Student: The target is a Deltaproteobacteria protein containing a type 4 fimbrial biogenesis PilX N-terminal domain. The site spans strands and neighbouring loops and helices.

Target sequence: MTAIGLLSIVLLGTAVGADRATRFTEYSKTAATALTLVQDESEQLMAAAAGSAALAAGAHGDASNPITSTGAAGGTYTRTWTVTSNSPTAGLLSINVQVAWNLYGSDYNVNQVVIRCTSAC

Starting antibody Fv: VH: EVQLVESGGGLVQPGGSLRLSCVASGFNFRYYFMNWVRQAPGKGLEWLSYINVAGTIIYYADSVKGRFTISRDNAKNSMYLQMNSLRAEDTAVYYCVRITFTNTDRGTVPKMDSWGQGTLVTVSS VL: DIVMTQSPLSLPVTPGEPASISCRSSQSLLDNGVTLLDWYLQKPGQSPQLLIYLVSNRDSGVPDRFSGSGSGTDFTLKISRVEAEDVGVYYCMQKDPPYTFGQGTRLEIK

Computed backbone of the complex, before any changes:
């Protein structure tokens, strides 16, 4: 093997290692952001007044999706939630809040399920 | 321009299987819930299934539960419907349908705003 | 499943005259201050298109001669002056999963 061939192998190995470390750091950062967005919406839904349209049965989502880390339009996160009435039992709502994003061609998501009363318990 | 193009329809015998595809273009497919809706010839609309953006929350109508499987591949901008144990009553045009969320003064609401052209499935001996 | 019942199933109309289509659900569609009912139009040879969402809200591009009303279990779609392009089948749909459609009302010009 020539000196040029050995140098090329070393440079490729170093570039792959640096790329993987960068991807993991970005995943950790984006996952932390996604969890914050999930928690923010979960808290809003738990605090929402009875009769809020966000609590109706079925699918929901931010109208400005994809959203930024602060919930503004023009980001990379998709925040949605799904409301199931009378779950786990009559008088309750089960709400699955999800944030999904794509990073380096791979899809990721995080979820939180919260349960609240439909109205006053 | 939003486009939804179904394919994979055709003639199949009772008890057979068929896989439908829906390819999306003109929007970022991964941000949207998707549906399948069918219409038997000369008949009304019947909702079949929806799938969330991540493919992790799925609902089926009772008429197809256990026989049909919805899935999606966001990298390919595609949704699929695997149809097994087909019956004559499954003969229909199958539509790919997008759900969007829009603001109202009471919060966001879903609507089925974009429909494909449909693909015909005929189940016959 | 929530059953949606439309009447009439066939509606011949003279151009320029009003039309009214009724839709009834087997249970109340009111859920947390919103009523989960939409209307669709399928013109001949076309895919369905959204017309009215949440009882009374016209989708973008829908003429103001279309209006929706109702509450609880009884809903009405009205066309104040029917035009030739309004021909087709009108469906109501409730959207508490599993979603269900009415049977359809075929509007035709006499």
């Amino acid at each position: 093997m020539t000196a040029i061939g050995l140098l090329s192998i070393v440079l490729l190995g170093t570039a792959v290692g640096a790329d993987r470390a960068t991807r993991f750091t970005e995943y950790s950062k984006t996952a932390a952001t996604a969890l914050t967005l999930v928690q923010d919406e979960s808290e809003q839904l738990m605090a929402a007044a009875a009769g809020s349209a966000a609590l109706a049965a079925g699918a929901h989502g931010d109208a400005s999706n994809p959203i930024t880390s602060t919930g503004a339009a023009g980001g990379t996160y998709t925040r949605t939630w799904t409301v199931t009435s009378n779950s786990p039992t009559a008088g309750l709502l089960s709400i699955n809040v999800q944030v999904a994003w794509n990073l380096y061609g791979s899809d990721y998501n995080v979820n939180q399920v919260v349960i609240r009363c439909t109205s006053a318990c | 321009e939003v486009q939804l193009v179904e394919s994979g329809g055709g003639l199949v015998q009772p008890g057979g299987s068929l896989r439908l595809s829906c390819v999306a273009s003109g929007f970022n497919f991964r941000y949207y819930f998707m549906n399948w809706v069918r219409q038997a010839p000369g008949k009304g609309l019947e909702w079949l299934s929806y799938i969330n953006v991540a493919g992790t929350i799925i609902y089926y109508a009772d008429s197809v539960k256990g026989r049909f499987t919805i899935s999606r591949d966001n990298a390919k901008n595609s949704m699929y419907l695997q149809m097994n144990s087909l019956r004559a009553e499954d003969t229909a045009v199958y539509y790919c349908v997008r759900i969007t969320f829009t603001n109202t003064d009471r919060g966001t609401v879903p609507k089925m705003d974009s429909w494909g052209q449909g693909t015909l499935v005929t189940v016959s001996s | 499943d929530i059953v949606m019942t439309q009447s009439p199933l066939s509606l011949p109309v003279t151009p320029g005259e009003p039309a009214s289509i009724s839709c009834r659900s087997s249970q109340s569609l009111l859920d947390n201050g919103v009523t989960l009912l939409d209307w669709y139009l399928q013109k001949p040879g076309q895919s369905p298109q959204l017309l009215i969402y949440l009882v009374s809200n016209r989708d973008s591009g829908v003429p103001d001669r279309f209006s929706g009303s109702g509450s609880g279990t009884d809903f009405t779609l009205k066309i104040s002056r029917v035009e030739a392009e309004d021909v087709g089948v009108y469906y109501c749909m409730q959207k508490d999963p599993p979603y269900t459609f009415g049977q359809g009302t075929r509007l035709e010009i006499k």

Tutor: Numbering is sequential along each chain. All structures and binding effects here come from evaluating computer-built interfaces, not from measurement.

Student: The first step is heavy-chain V109Q, where valine has no stable target contact. Should it go into affinity maturation?

Tutor: Yes; it is predicted to boost binding and joins the parent sequence. Glutamine hydrogen-bonds to the backbone of target A53, probably helped by its longer reach and polar tip.

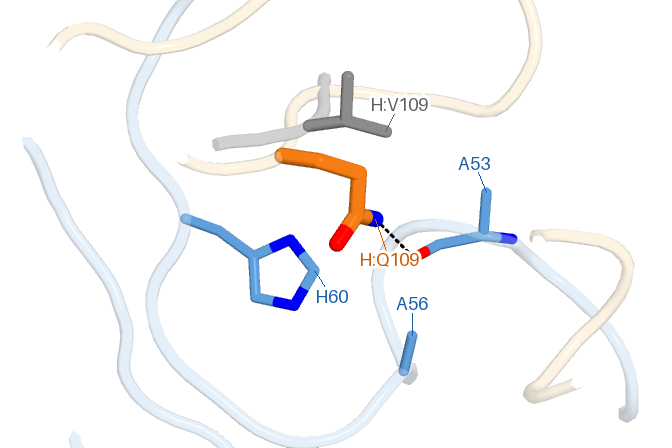
Heavy-chain V109Q near target A53, A56 and H60, with the old side chain gray, the new one orange and target residues blue. Each close-up shows one of several predicted models, with close polar atoms joined by dashes; the discussion ignores those that don't recur across predictions.

Student: Light-chain V34 rests against target A53. Does V34Y strengthen or weaken the complex?

Tutor: It weakens it greatly in the prediction. Tyrosine still meets A53, so contacts alone don't explain this; the ring may be too bulky.

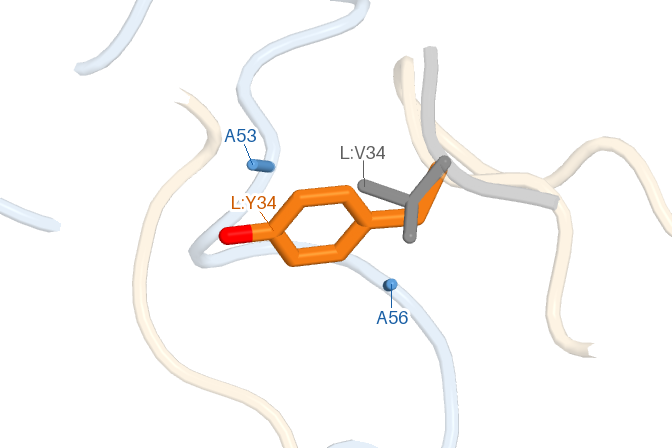
Light-chain V34Y near target A53 and A56.

Student: In heavy-chain A54N/I57V/F101I, alanine starts against target N109, isoleucine against T82 and N96, and phenylalanine against A59, H60 and G61. Is binding unchanged?

Tutor: No, predicted binding drops sharply. Asparagine adds a hydrogen bond to target Q98 and valine keeps its partners, but heavy-chain I101 misses G61, and heavy-chain Q109 loses its bond. Removing the ring may matter, though no swap is isolated.

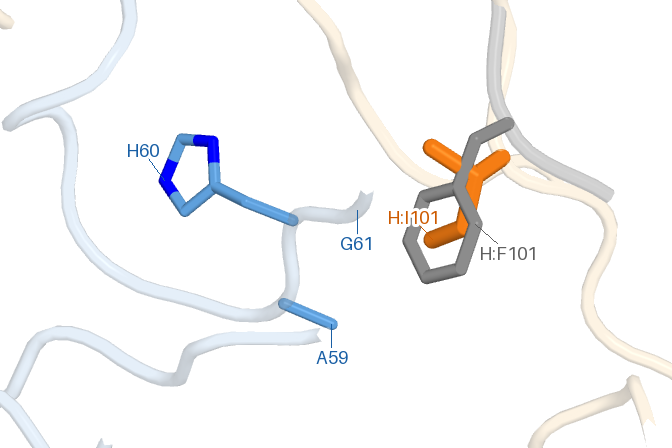
Heavy-chain F101I near target A59, H60 and G61.

Student: Heavy-chain Y59H/F101Q/T108S replaces that same phenylalanine, a tyrosine contacting target T82 and T84, and a threonine contacting H60, G61 and A63. Is it predicted to strengthen or weaken binding?

Tutor: To weaken it greatly. Histidine makes no lasting contact, glutamine touches only target H60, and serine keeps the hydrogen bonds without the packing. Together they probably cover too little surface.

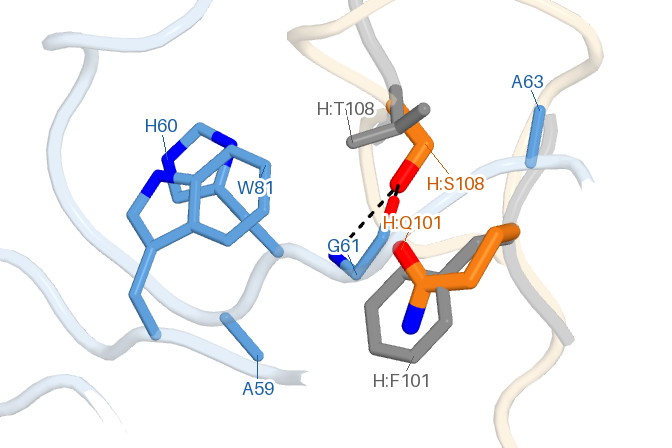
Heavy-chain F101Q/T108S near target A59, H60, G61, A63 and W81.

Student: Heavy-chain N52 hydrogen-bonds to target Q98. With N52I, would binding get stronger?

Tutor: No, it is expected to be much weaker. Isoleucine only grazes Q98 and has no amide to pair with it, the likely cause.

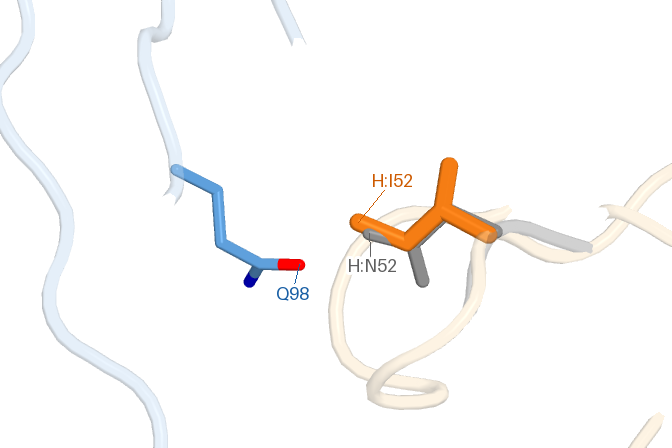
Heavy-chain N52I near target Q98.

Student: Heavy-chain A54 sits against target N109. Should A54P go into affinity maturation?

Tutor: No; it appears to undermine modelled binding. Proline touches both Q98 and N109, but heavy-chain V53 leaves target T78. The rigid ring may distort the CDR-H2 loop.

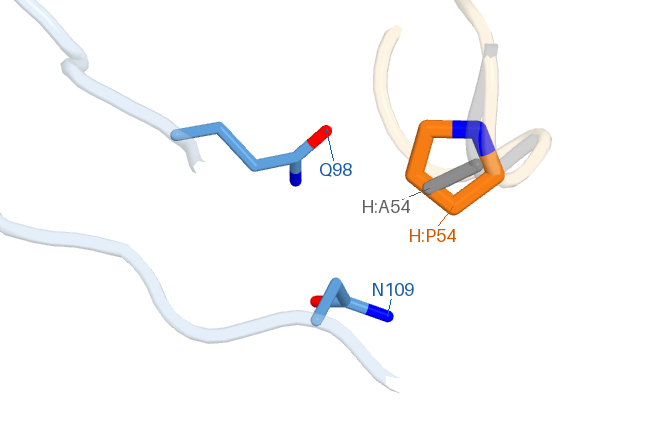
Heavy-chain A54P near target Q98 and N109.

Student: Consider heavy-chain R30S/F33L/Y50M. Arginine touches target N102 and salt-bridges D107, phenylalanine lies against A59 and T80, and tyrosine brushes A59 and T82. Does this strengthen or weaken the complex?

Tutor: It weakens the modelled complex. Serine loses both partners, leucine only skims A59 and T80, and methionine skims A59. New contacts from heavy-chain Y31 apparently cannot replace the lost charge pair and packing, but the swaps can't be judged separately.

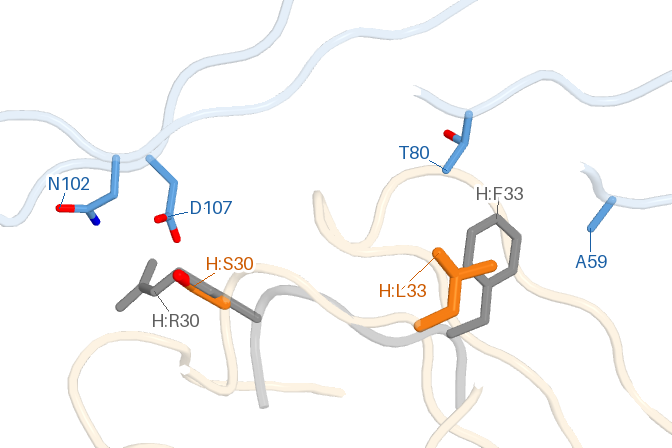
Heavy-chain R30S/F33L near target A59, T80, N102 and D107.

Student: Heavy-chain P110 just reaches target A59. Does P110L leave binding unchanged?

Tutor: No, computed binding goes down. Leucine makes the same faint contact, which explains little. Proline may help hold CDR-H3 in shape.

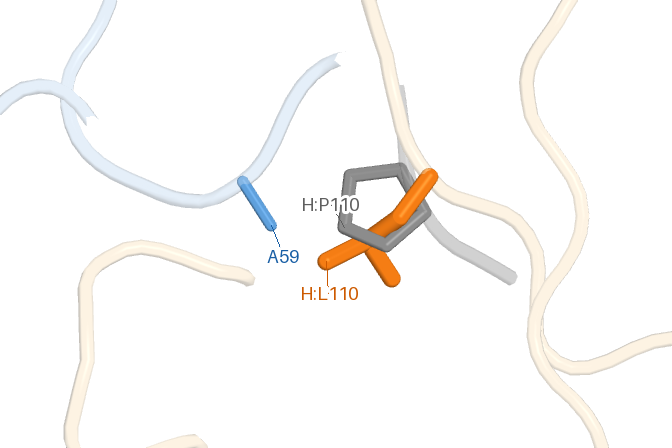
Heavy-chain P110L near target A59.

Student: Light-chain V34M replaces the valine against target A53. Is it predicted to strengthen or weaken binding?

Tutor: To weaken it. Methionine keeps that contact, but heavy-chain Q109 loses its bond to A53. As with tyrosine, a larger side chain may crowd this corner.

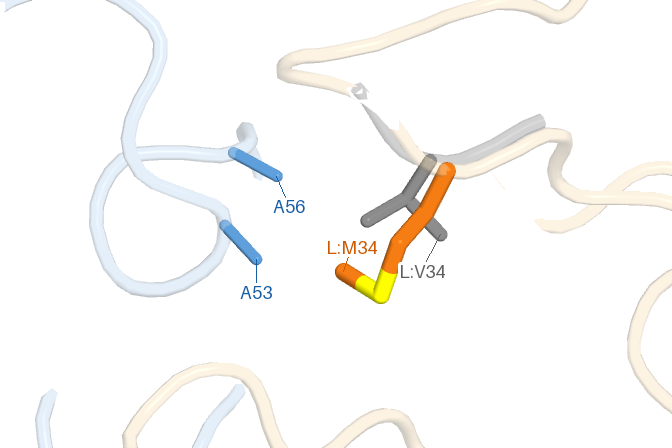
Light-chain V34M near target A53 and A56.

Student: This step combines heavy-chain I57Q/T104R with light-chain P97L. Isoleucine touches target T82 and N96, threonine has no regular partner, and proline touches G58. Would binding get stronger?

Tutor: Yes, it is predicted to, and all three swaps enter the parent sequence. Glutamine hydrogen-bonds to target T82, arginine salt-bridges E41 and D62 despite the positive R79 nearby, and leucine has no persistent contact. Heavy-chain T108 trades a bond to target G61 for one to H60 and packing against W81, while heavy-chain Q109 loses its bond. The salt bridges plausibly help, but the gain belongs to the combination.

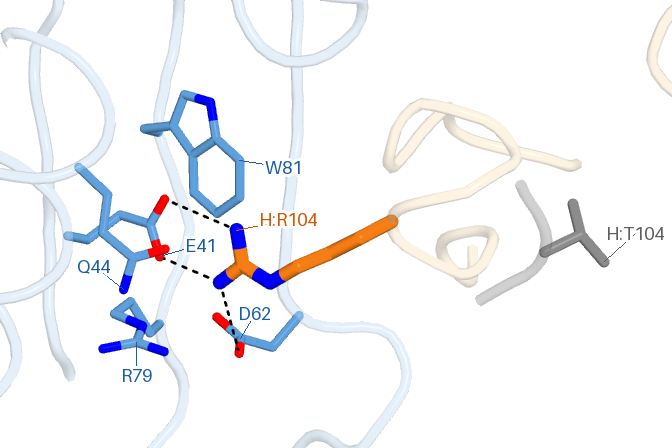
Heavy-chain T104R near target E41, D62 and R79, with the old binder overlaid on the new pose.

Student: Heavy-chain F101 lies across target A59, H60 and G61. Should F101L go into affinity maturation?

Tutor: No; it seems to undermine predicted binding severely. Leucine misses G61, and heavy-chain R104 loses both salt bridges. Consistent with the isoleucine and glutamine variants, a flat ring probably suits the backbone exposed at glycine, and may also steady the loop.

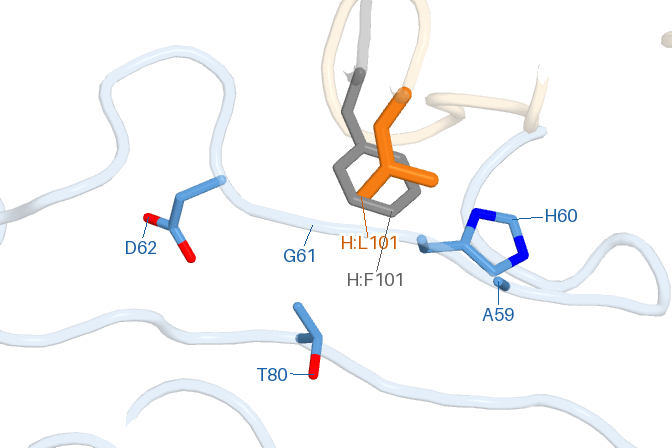
Heavy-chain F101L near target A59, H60, G61 and D62.

Student: Heavy-chain T102 lightly contacts target G61 and A63. Does T102V strengthen or weaken the complex?

Tutor: It is computed to weaken it. Valine keeps those light contacts, but heavy-chain R104 loses its bridge to target D62. Since the two side chains are similar in shape, threonine's hydroxyl may help position the loop.

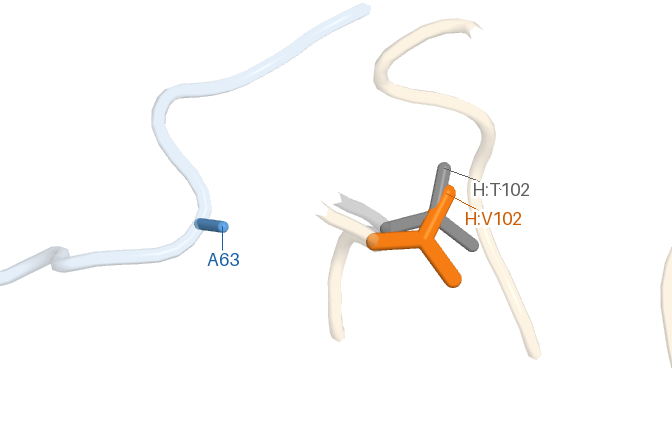
Heavy-chain T102V near target A63.

Student: Take heavy-chain R104K/T108M with light-chain V34F. Arginine bridges target E41 and D62, threonine bonds to H60 and sits against G61 and W81, and valine now grazes A53 and A56. Is binding unchanged?

Tutor: No, predicted binding falls steeply. Lysine merely brushes target Q44, methionine keeps G61 and W81 but loses the H60 bonds, and phenylalanine presses against A53. Lost polar contacts and added bulk could both contribute.

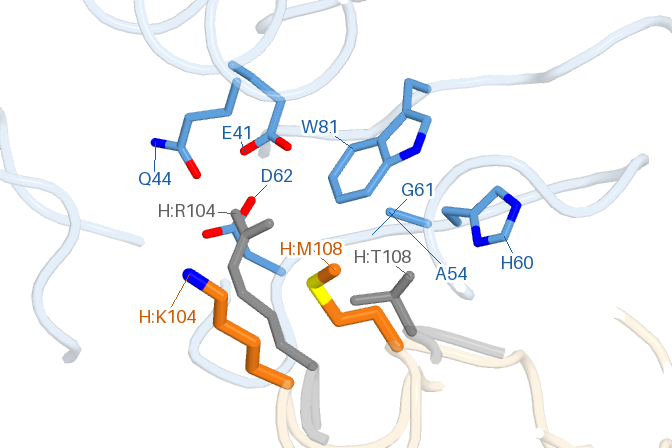
Heavy-chain R104K/T108M near target E41, Q44, H60, G61, D62 and W81.

Student: Light-chain D31 touches target A56 and hydrogen-bonds to the A57 backbone. Is D31S predicted to strengthen or weaken binding?

Tutor: Neither; predicted binding stays about the same, and the parent sequence is kept. Serine hardly reaches either residue, but light-chain N32 rearranges to bond with the backbone of target A50 and S52, perhaps compensating.

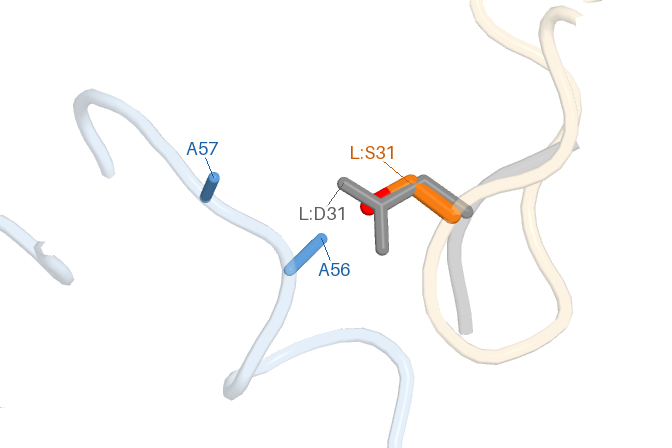
Light-chain D31S near target A56 and A57.

Student: Which design comes out best?

Tutor: The one with heavy-chain I57Q/T104R/V109Q and light-chain P97L. Its predicted binding is far better than at the start, and its interface is modelled with confidence.

Final sequence: VH: EVQLVESGGGLVQPGGSLRLSCVASGFNFRYYFMNWVRQAPGKGLEWLSYINVAGTQIYYADSVKGRFTISRDNAKNSMYLQMNSLRAEDTAVYYCVRITFTNRDRGTQPKMDSWGQGTLVTVSS VL: DIVMTQSPLSLPVTPGEPASISCRSSQSLLDNGVTLLDWYLQKPGQSPQLLIYLVSNRDSGVPDRFSGSGSGTDFTLKISRVEAEDVGVYYCMQKDLPYTFGQGTRLEIK

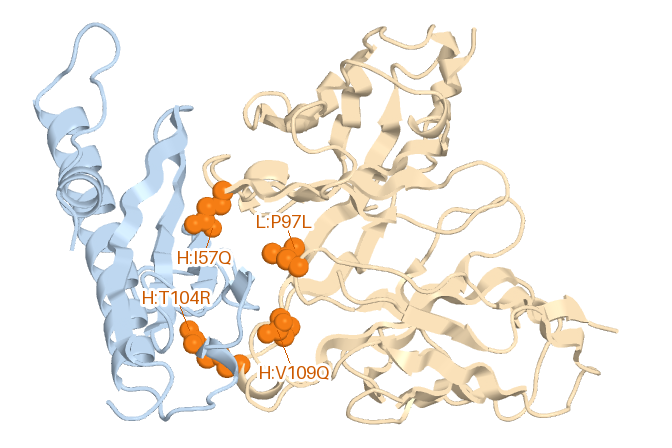
The final complex, with the target pale blue, the binder pale orange and the changed side chains as orange spheres.

Student: What does this target want from a binder?

Tutor: The predictions favor an aromatic ring at heavy-chain 101 over target A59, H60 and G61, and a hydrogen-bonding amide at heavy-chain 52 facing Q98. Glutamine is favored over valine at heavy-chain 109, although its bond doesn't persist.

With evidence only from combined swaps, they also favor arginines at heavy-chain 104 and 30 facing the target's acidic residues, threonine at heavy-chain 108 beside H60, phenylalanine at heavy-chain 33 over A59 and T80, and glutamine at heavy-chain 57 by T82.

Light-chain 31 appears to tolerate serine. The predictions argue against enlarging light-chain V34, putting proline at heavy-chain 54, or replacing heavy-chain T102 and P110, which may shape the loop while scarcely touching the target.